# Side-chain swaps in a nanobody against an acyl-CoA thioesterase

The target is an acyl-CoA thioesterase from the Terrabacteria group.

Target sequence: MTTEGLLVAEKEIEVNGYDIDAMGVVSNIVYIRWFEDLRTAFINQHMNYSTMINQGISPILMKTEAEYKVPVTIHDKPVGRIYLVKASKMKWVFQFEIVSAHGVHCIGTQTGGFYRLSDKKITSVPQVFQDILATK

Starting nanobody, numbered sequentially along its chain: QVQLVEYGGGSVQAGGYLRLSCVASGSSSIFFLMGWYRQAPGKERELVASILTNGDTYYADSVKGRFTISRDNAKNTVYLQMNSLKPEDTAVYYCAAYRPGLTYRQYWGQGTQVTVSS

The two are predicted to dock like this:
């Protein structure tokens, strides 16, 4: 049995005119912004960025993969979903999907960790995030 | 195993109506996106209509105002009410469903024939 990620945030996405490229569809880089918006929404539910900054830690993104499928148009009403796949001491993994009634638009994965600014080392993923999967 | 089974295909005269249904089984989770595609002989499969769990819908321009998609989430069933049928609606209609999660999973039914005679 494959491990399924835990759905941890979902957002209706507004498509703006400035997101649209010359071909009349959402530019592929905009999807990466949507991934970050989803990740930020989830992280802020549990430990806001002000708290992280005061503790001298920051998430660090190491890898993004995206598969682009049906293009998003200005008429679409996409829903973005983020799944917490892994949250161990060394790393976190998220999976993403962008879907509207028009179709599945994008599937993505991001991998990273946490960085302690004082000594420039990878540090533990905060326990609050690790505990989310432990209760799964 | 996930299985999609279509019902309600058949033959009608132009101006008539049909109601298709598709029952999904073999999944413990709800399908986030369900819909209908069609393929006429010699043509590529095209999206006809689809619906998200939240009720948002999409229709191909060729069917807007004539077809209505709906779903029953409790039964994992999607319906397509096809009114004012035209001969150009003749095709095999396929149910499709998307299961969300780590692995992208698109599932297809076996198809049901719809024939509209002039």
């Amino acid at each position: 049995m494959t491990t399924e990620g835990l759905l941890v945030a979902e957002k209706e996405i507004e498509v703006n005119g400035y997101d649209i490229d010359a071909m009349g569809v959402v530019s592929n880089i905009v999807y990466i912004r949507w991934f970050e918006d989803l990740r930020t929404a989830f992280i802020n539910q549990h430990m806001n960025y002000s708290t992280m900054i005061n503790q001298g830690i920051s998430p660090i993104l190491m890898k993004t993969e995206a598969e682009y499928k049906v293009p998003v148009t200005i008429h679409d009403k996409p829903v973005g979903r983020i799944y917490l796949v892994k949250a161990s001491k060394m790393k976190w993994v998220f999976q993403f999907e962008i879907v509207s009634a028009h179709g599945v638009h994008c599937i993505g994965t991001q991998t990273g960790g946490f960085y302690r600014l004082s000594d420039k080392k990878i540090t533990s993923v905060p326990q609050v995030f690790q505990d989310i999967l432990a209760t799964k | 195993q996930v299985q999609l089974v279509e019902y309600g295909g058949g033959s009608v005269q132009a101006g008539g109506y049909l109601r298709l249904s598709c029952v999904a089984s073999g999944s413990s989770s709800i399908f986030f996106l369900m819909g209908w595609y069609r393929q006429a002989p010699g043509k590529e499969r095209e999206l006809v209509a689809s619906i998200l769990t939240n009720g948002d819908t999409y229709y191909a321009d060729s069917v807007k105002g004539r077809f209505t998609i709906s779903r029953d989430n409790a039964k994992n069933t999607v319906y397509l009410q096809m009114n004012s049928l035209k001969p150009e609606d003749t095709a095999v209609y396929y149910c499709a469903a998307y299961r969300p999660g780590l692995t992208y999973r698109q599932y297809w039914g076996q198809g049901t024939q719809v024939t509209v005679s002039s």

All structures and outcomes here are computer predictions, based on how a model scores the interface, and none has been measured.

## Round 1: Y104F

The binder's Y104, in CDR3, rests against the target's K69, V104 and I107. What happens if it keeps its ring and gives up its hydroxyl?

The phenylalanine variant is inferior to the starting design by the score. F104 still touches the target's I107, but trades K69 and V104 for Q95 and E97. The hydroxyl has no identified hydrogen bond to lose, so the cost may come from the ring settling differently in this version of the loop.

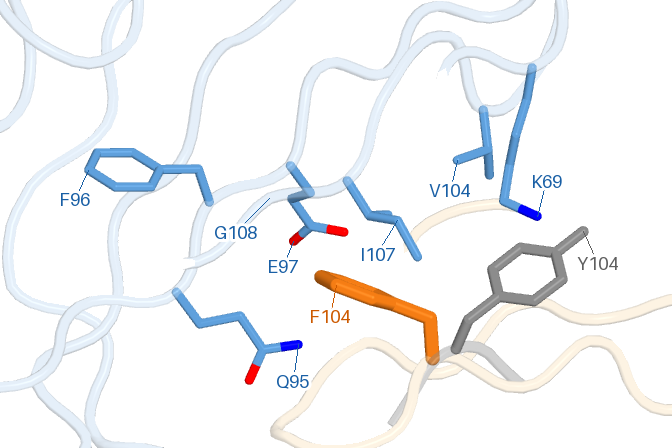
Y104F, with the old side chain in gray, the new one in orange and target residues in blue, including K69, Q95, E97, V104 and I107. The close-ups each come from a single predicted structure, whose polar contacts are dashed; a bond that most other predictions lack is treated as absent in the text.

## Round 2: Y98M

Also in CDR3, the binder's Y98 hydrogen-bonds to the target's E97 and packs against E97 and V104. Can a flexible, hydrophobic methionine take its place?

The swap is predicted to diminish binding sharply, and the model no longer places the nanobody with confidence. Methionine has neither the flat ring nor the polar oxygen of tyrosine, and may be a poor neighbor for the charged E97.

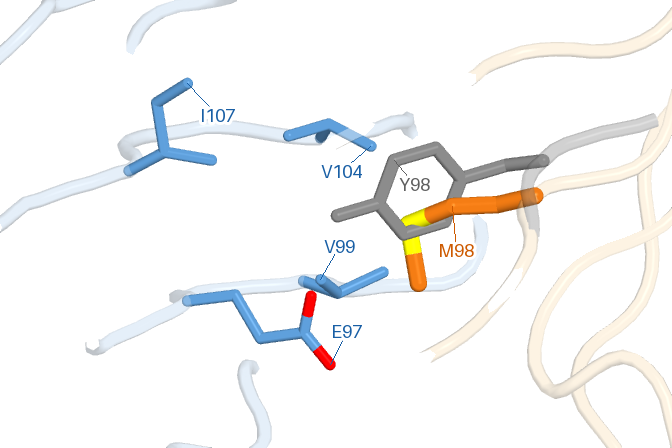
Y98M beside the target's E97, V99, V104 and I107.

## Round 3: Y58T

In CDR2, the binder's Y58 lies against A101 and H102 in a target loop. How does threonine, a much smaller residue with its own hydroxyl, compare?

It is far inferior by the score, and no reliable pose emerges. Threonine probably cannot reach across the space the ring covers, which suggests that the target loop needs a broad surface to lean on.

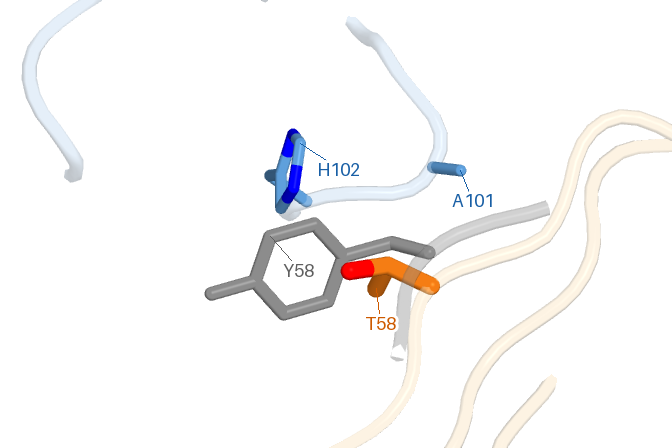
Y58T next to the target's A101 and H102.

## Round 4: L33N

The binder's L33, in CDR1, contacts the target's V99, A101 and G103. Asparagine is similar in size but polar, so what does the change of chemistry do?

Predicted binding falls steeply, and the arrangement of the complex becomes uncertain. Those target residues have no polar side chains. An amide buried among them would probably shed its water without finding good partners, a cost leucine does not pay.

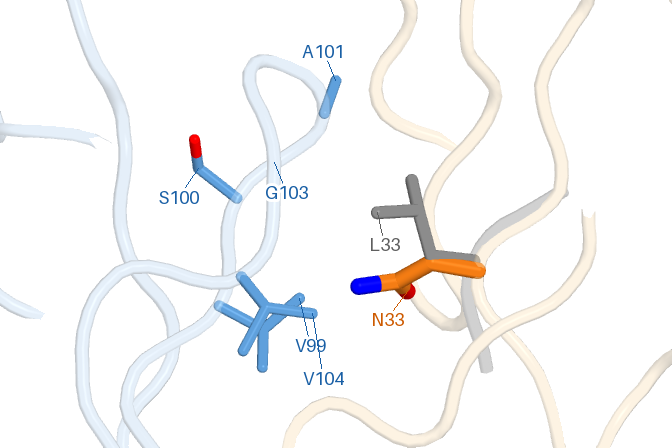
L33N, laid onto the earlier design's pose, near the target's V99, A101 and G103.

## Round 5: Y98F

The binder's Y98 offers both a ring and a hydrogen bond to the target's E97, while also touching V104. What does the ring achieve alone?

This variant is inferior to the current lead by the score. F98 loses its hold on E97 and only grazes V104, while the binder's L102 comes away from the target's E4. The hydroxyl seems to help seat the ring, with effects farther along CDR3.

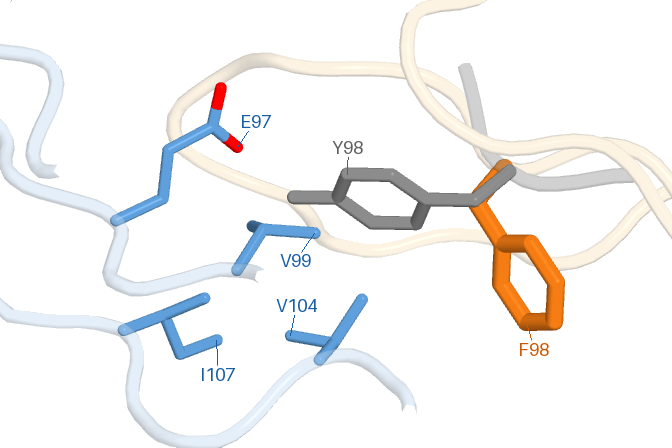
Y98F with the target's E97, V99, V104 and I107.

## Round 6: S50A

The binder's S50, in CDR2, hydrogen-bonds to the backbone of the target's A101. How much does a single oxygen atom matter here?

Removing it is predicted to diminish binding greatly, leaving no dependable pose. Alanine is nearly the same size as serine but cannot make that side-chain bond, which likely helps fix the target loop against the nanobody.

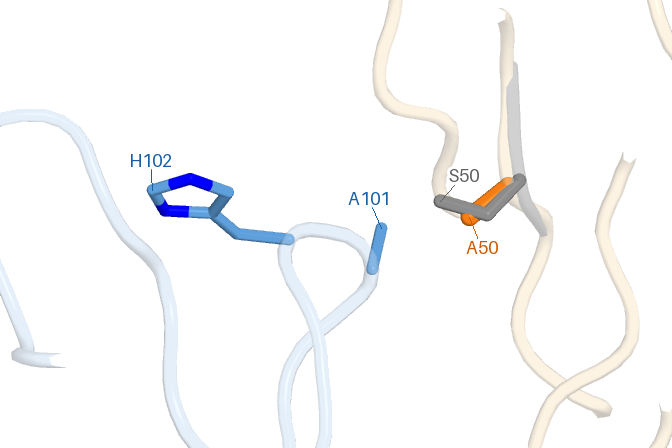
S50A, superposed on the earlier design's pose, by the target's A101 and H102.

## Round 7: Y98E

Now glutamate replaces the binder's Y98, which bonds to the target's E97 and touches V104. What comes of placing one acid near another?

The variant is about level with the current lead by the score, and the lead stays. E98 packs against V104 but loses the bond to E97, and the binder's L102 again leaves the target's E4. These contacts do not explain why glutamate is tolerated. They do show that the tyrosine's hydrogen bond is not indispensable in this design.

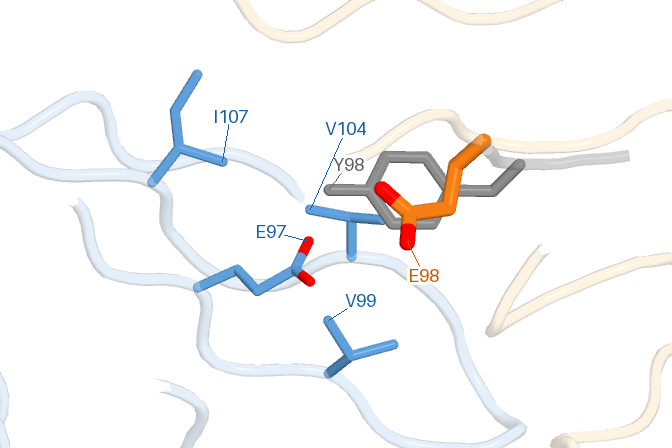
Y98E alongside the target's E97, V99, V104 and I107.

## Round 8: S50E

Glutamate is polar too, so can it stand in for the binder's S50 at the backbone of the target's A101?

By the score it is far inferior, and the model cannot settle on a complex. Glutamate is longer, carries a charge and normally cannot donate a hydrogen bond from its side chain. Together with the alanine result, this suggests that the site needs both small size and a hydroxyl.

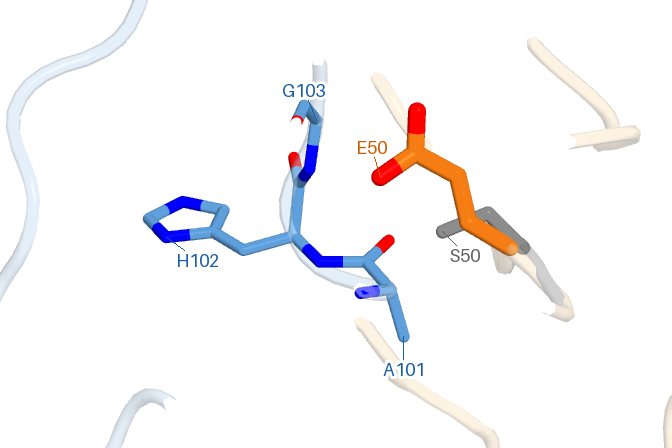
S50E, set onto the earlier design's pose, near the target's A101, H102 and G103.

## Round 9: L102P

The binder's L102, in CDR3, touches the target's T3, E4, G5, V85 and Q95, and its backbone hydrogen-bonds to Q95. What does a compact, rigid proline do here?

It is predicted to boost binding, and this design becomes the current lead. P102 packs against the target's Y83 and Q95, without the backbone bond or leucine's other contacts. With less contact to show for the gain, one plausible explanation is that proline holds CDR3 in a shape suited to the target.

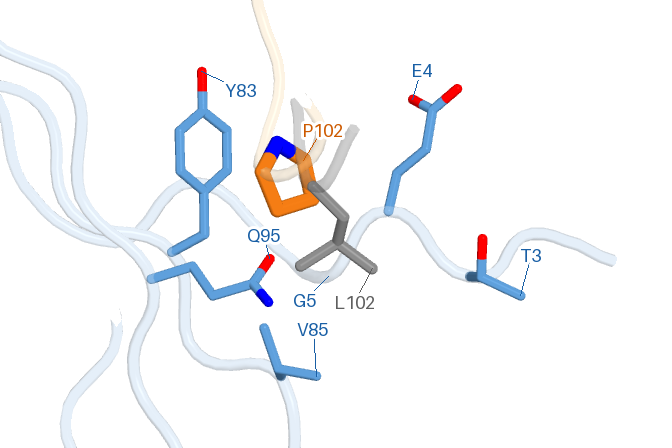
L102P among the target's T3, E4, G5, Y83, V85 and Q95.

## Round 10: L52F

In the current lead, the binder's L52 in CDR2 sits against the target's S100. How does a larger hydrophobic side chain fare?

Phenylalanine is predicted to diminish binding severely, and no trustworthy pose remains. Its rigid ring may crowd the target where the strand turns into the loop that the binder's S50 and Y58 hold.

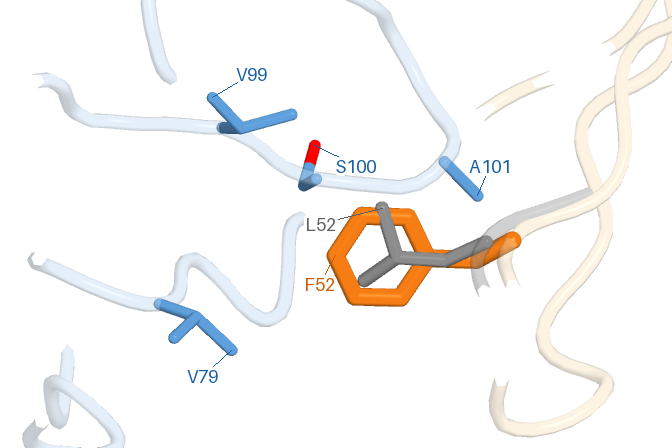
L52F near the target's V79, V99, S100 and A101.

## Round 11: G101S and Y104F

The binder's G101, in CDR3, makes backbone hydrogen bonds to the target's Y83 and E97, while the binder's Y104 touches the target's K69, V104 and I107. What follows when they become serine and phenylalanine together?

The pair is superior by the score, and both swaps join L102P in the current lead. S101 hydrogen-bonds to the backbone of the target's G5 and packs against Y83, which the binder's P102 no longer touches. F104 lies across the target's Y83, Q95, E97 and I107.

Neither swap can take the credit alone. Y104F was unfavorable in the starting design, so either the altered loop now suits it or serine outweighs its cost.

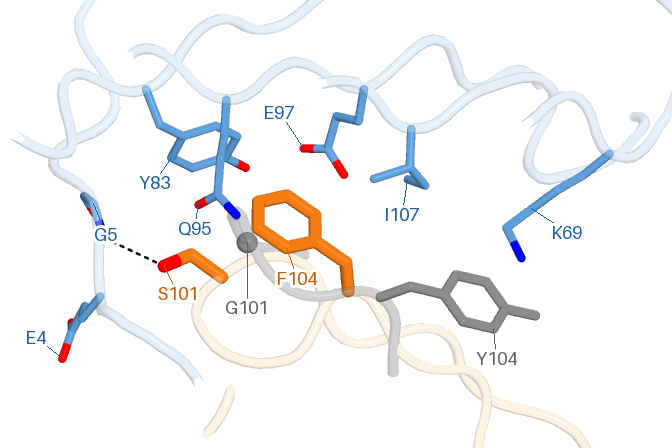
G101S and Y104F with the target's G5, K69, Y83, Q95, E97 and I107.

## Round 12: F104N

The binder's F104 contacts the target's Y83, Q95, E97 and I107, a partly polar patch. What does a small polar amide make of it?

F104N is far inferior by the score. N104 reaches only I107, and the binder's Y98 loses contact with the target's V99. The binder's S101 gains a hydrogen bond to Q95 and a backbone bond to E97, yet these do not compensate. Covering this patch with a ring appears to matter more than adding polar links.

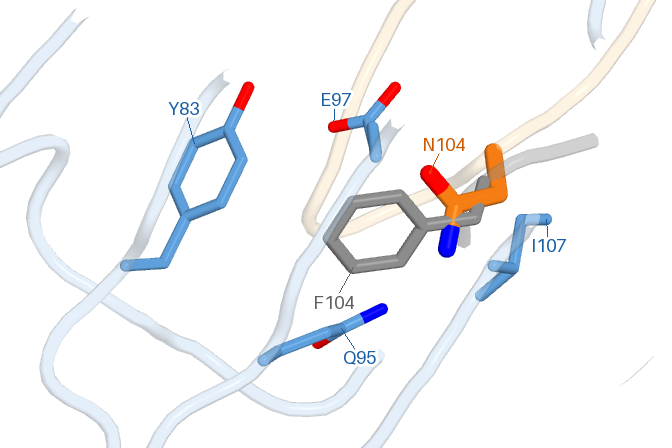
F104N facing the target's Y83, Q95, E97 and I107.

## Round 13: N54S

The binder's N54, in CDR2, has no lasting contact with the target. Does shortening it to serine make a difference?

The swap is predicted to boost binding and is carried into the current lead. S54 has no stable contact with the target either, so the contacts offer no explanation. An indirect effect on the shape of CDR2 is possible.

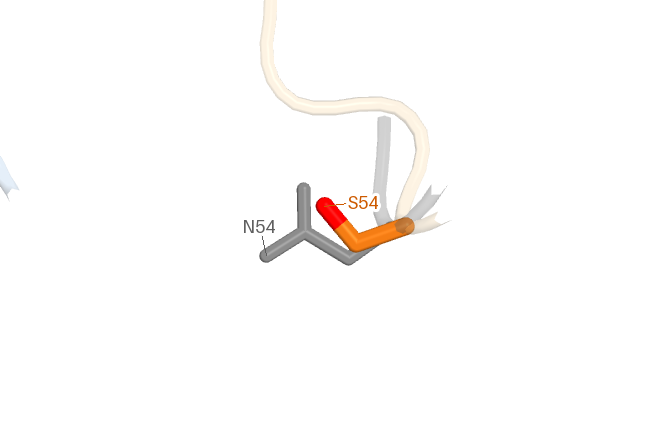
N54S, with no target residue close enough to be drawn.

## Round 14: Y98F

In the current lead, the binder's Y98 bonds to the target's E97 and packs against E97, V99 and V104. With its neighbors changed, how does it respond to losing the hydroxyl?

This time the variant is far inferior by the score. F98 merely brushes the target's V104. The binder's F104 picks up that valine but loses Y83, its S101 loses the bond to G5, and its P102 leaves T2. The tyrosine hydroxyl probably helps position much of the remodeled CDR3.

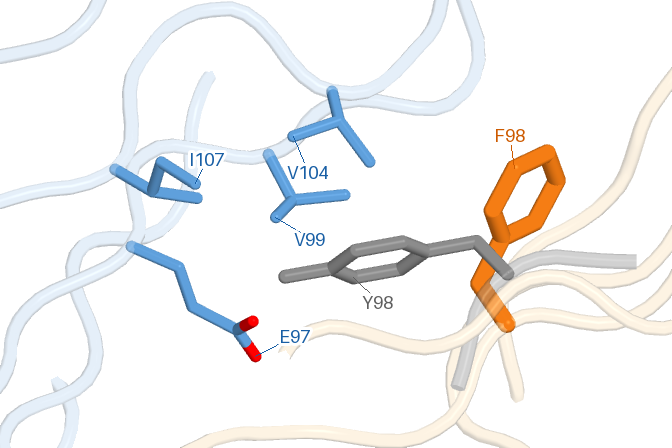
Y98F in the current lead, beside the target's E97, V99, V104 and I107.

## Round 15: Y98R

Arginine brings a positive charge to the place where the binder's Y98 meets the target's acidic E97, along with V99 and V104. How does that pairing work out?

A large drop in binding is predicted. R98 touches V104 and forms no salt bridge with E97. The binder's S101 and P102 gain contacts with the target's Y83, and P102 with Q95, but in CDR1, F32 loses the target's V79 and L33 loses V99 and G103. The long side chain may shift the nanobody off that hydrophobic patch. Since glutamate was tolerated earlier, simple charge matching is a poor guide here.

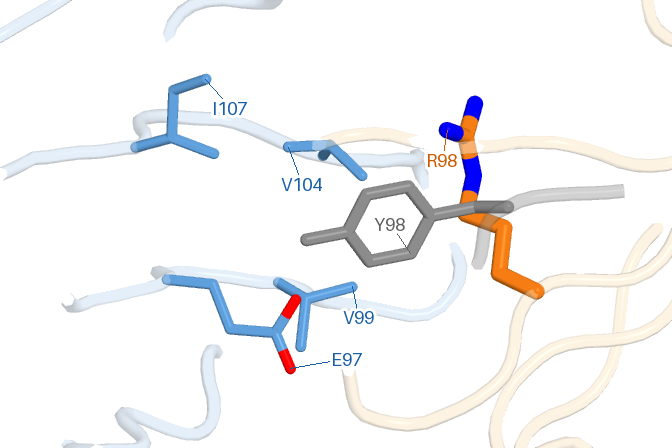
Y98R near the target's E97, V99, V104 and I107.

## Round 16: F104W

The binder's F104 covers the target's Y83, Q95, E97 and I107. What happens when its ring grows into tryptophan's double ring?

The variant is far inferior by the score, and its placement on the target is uncertain. Tryptophan may be too bulky to fit. With asparagine also unfavorable, the position appears to suit a single aromatic ring.

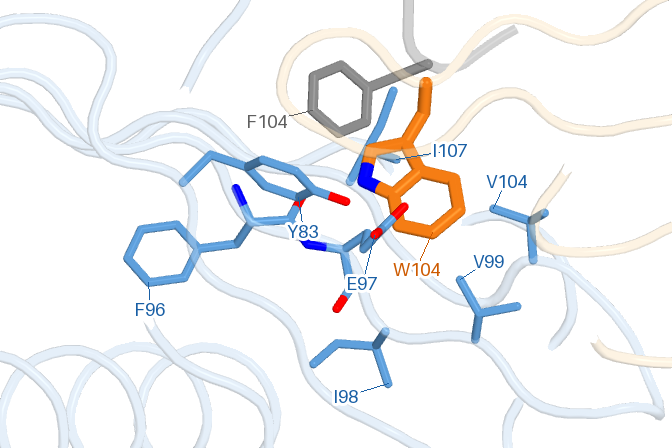
F104W, overlaid on the earlier design's pose, near the target's Y83, E97, V99, V104 and I107.

## What this target wants from a binder

The best design overall carries N54S, G101S, L102P and Y104F. It is far superior to the start by the score, and its interface is predicted with confidence.

Final nanobody: QVQLVEYGGGSVQAGGYLRLSCVASGSSSIFFLMGWYRQAPGKERELVASILTSGDTYYADSVKGRFTISRDNAKNTVYLQMNSLKPEDTAVYYCAAYRPSPTFRQYWGQGTQVTVSS

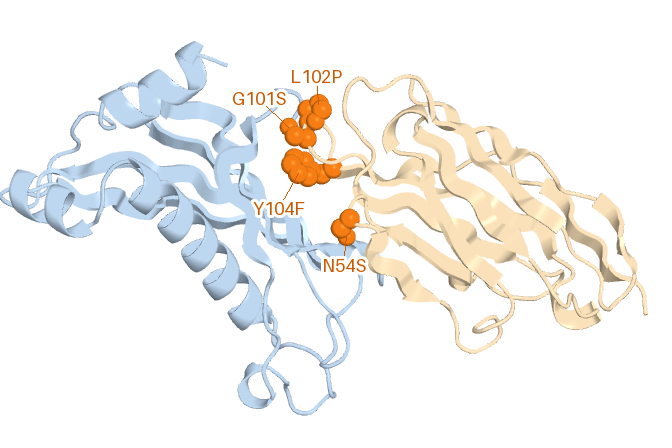
The whole final complex, with the target in pale blue, the binder in pale orange and the side chains that differ from the start as orange spheres.

The predictions favor a close fit around the target's stretch from V99 to G103. On the binder, that means hydrophobic L33 against V99, A101 and G103, the small hydroxyl of S50 at the A101 backbone, moderately sized L52 beside S100, and the ring of Y58 over A101 and H102. The binder's F32 and framework L47 add packing, though neither was varied.

Along the target's strands, the predictions favor the binder's Y98 bonded to E97, with glutamate an unexplained equal in the starting design. They also favor proline at binder position 102 and, as a pair, S101 reaching the target's G5 backbone and F104 covering Y83, Q95, E97 and I107. Serine is preferred to asparagine at binder position 54, away from direct contact.

The binder changes they disfavor are a polar amide at 33, alanine or glutamate at 50, a bulky ring at 52, a short side chain at 58, methionine, phenylalanine or arginine at 98, and asparagine or tryptophan at 104.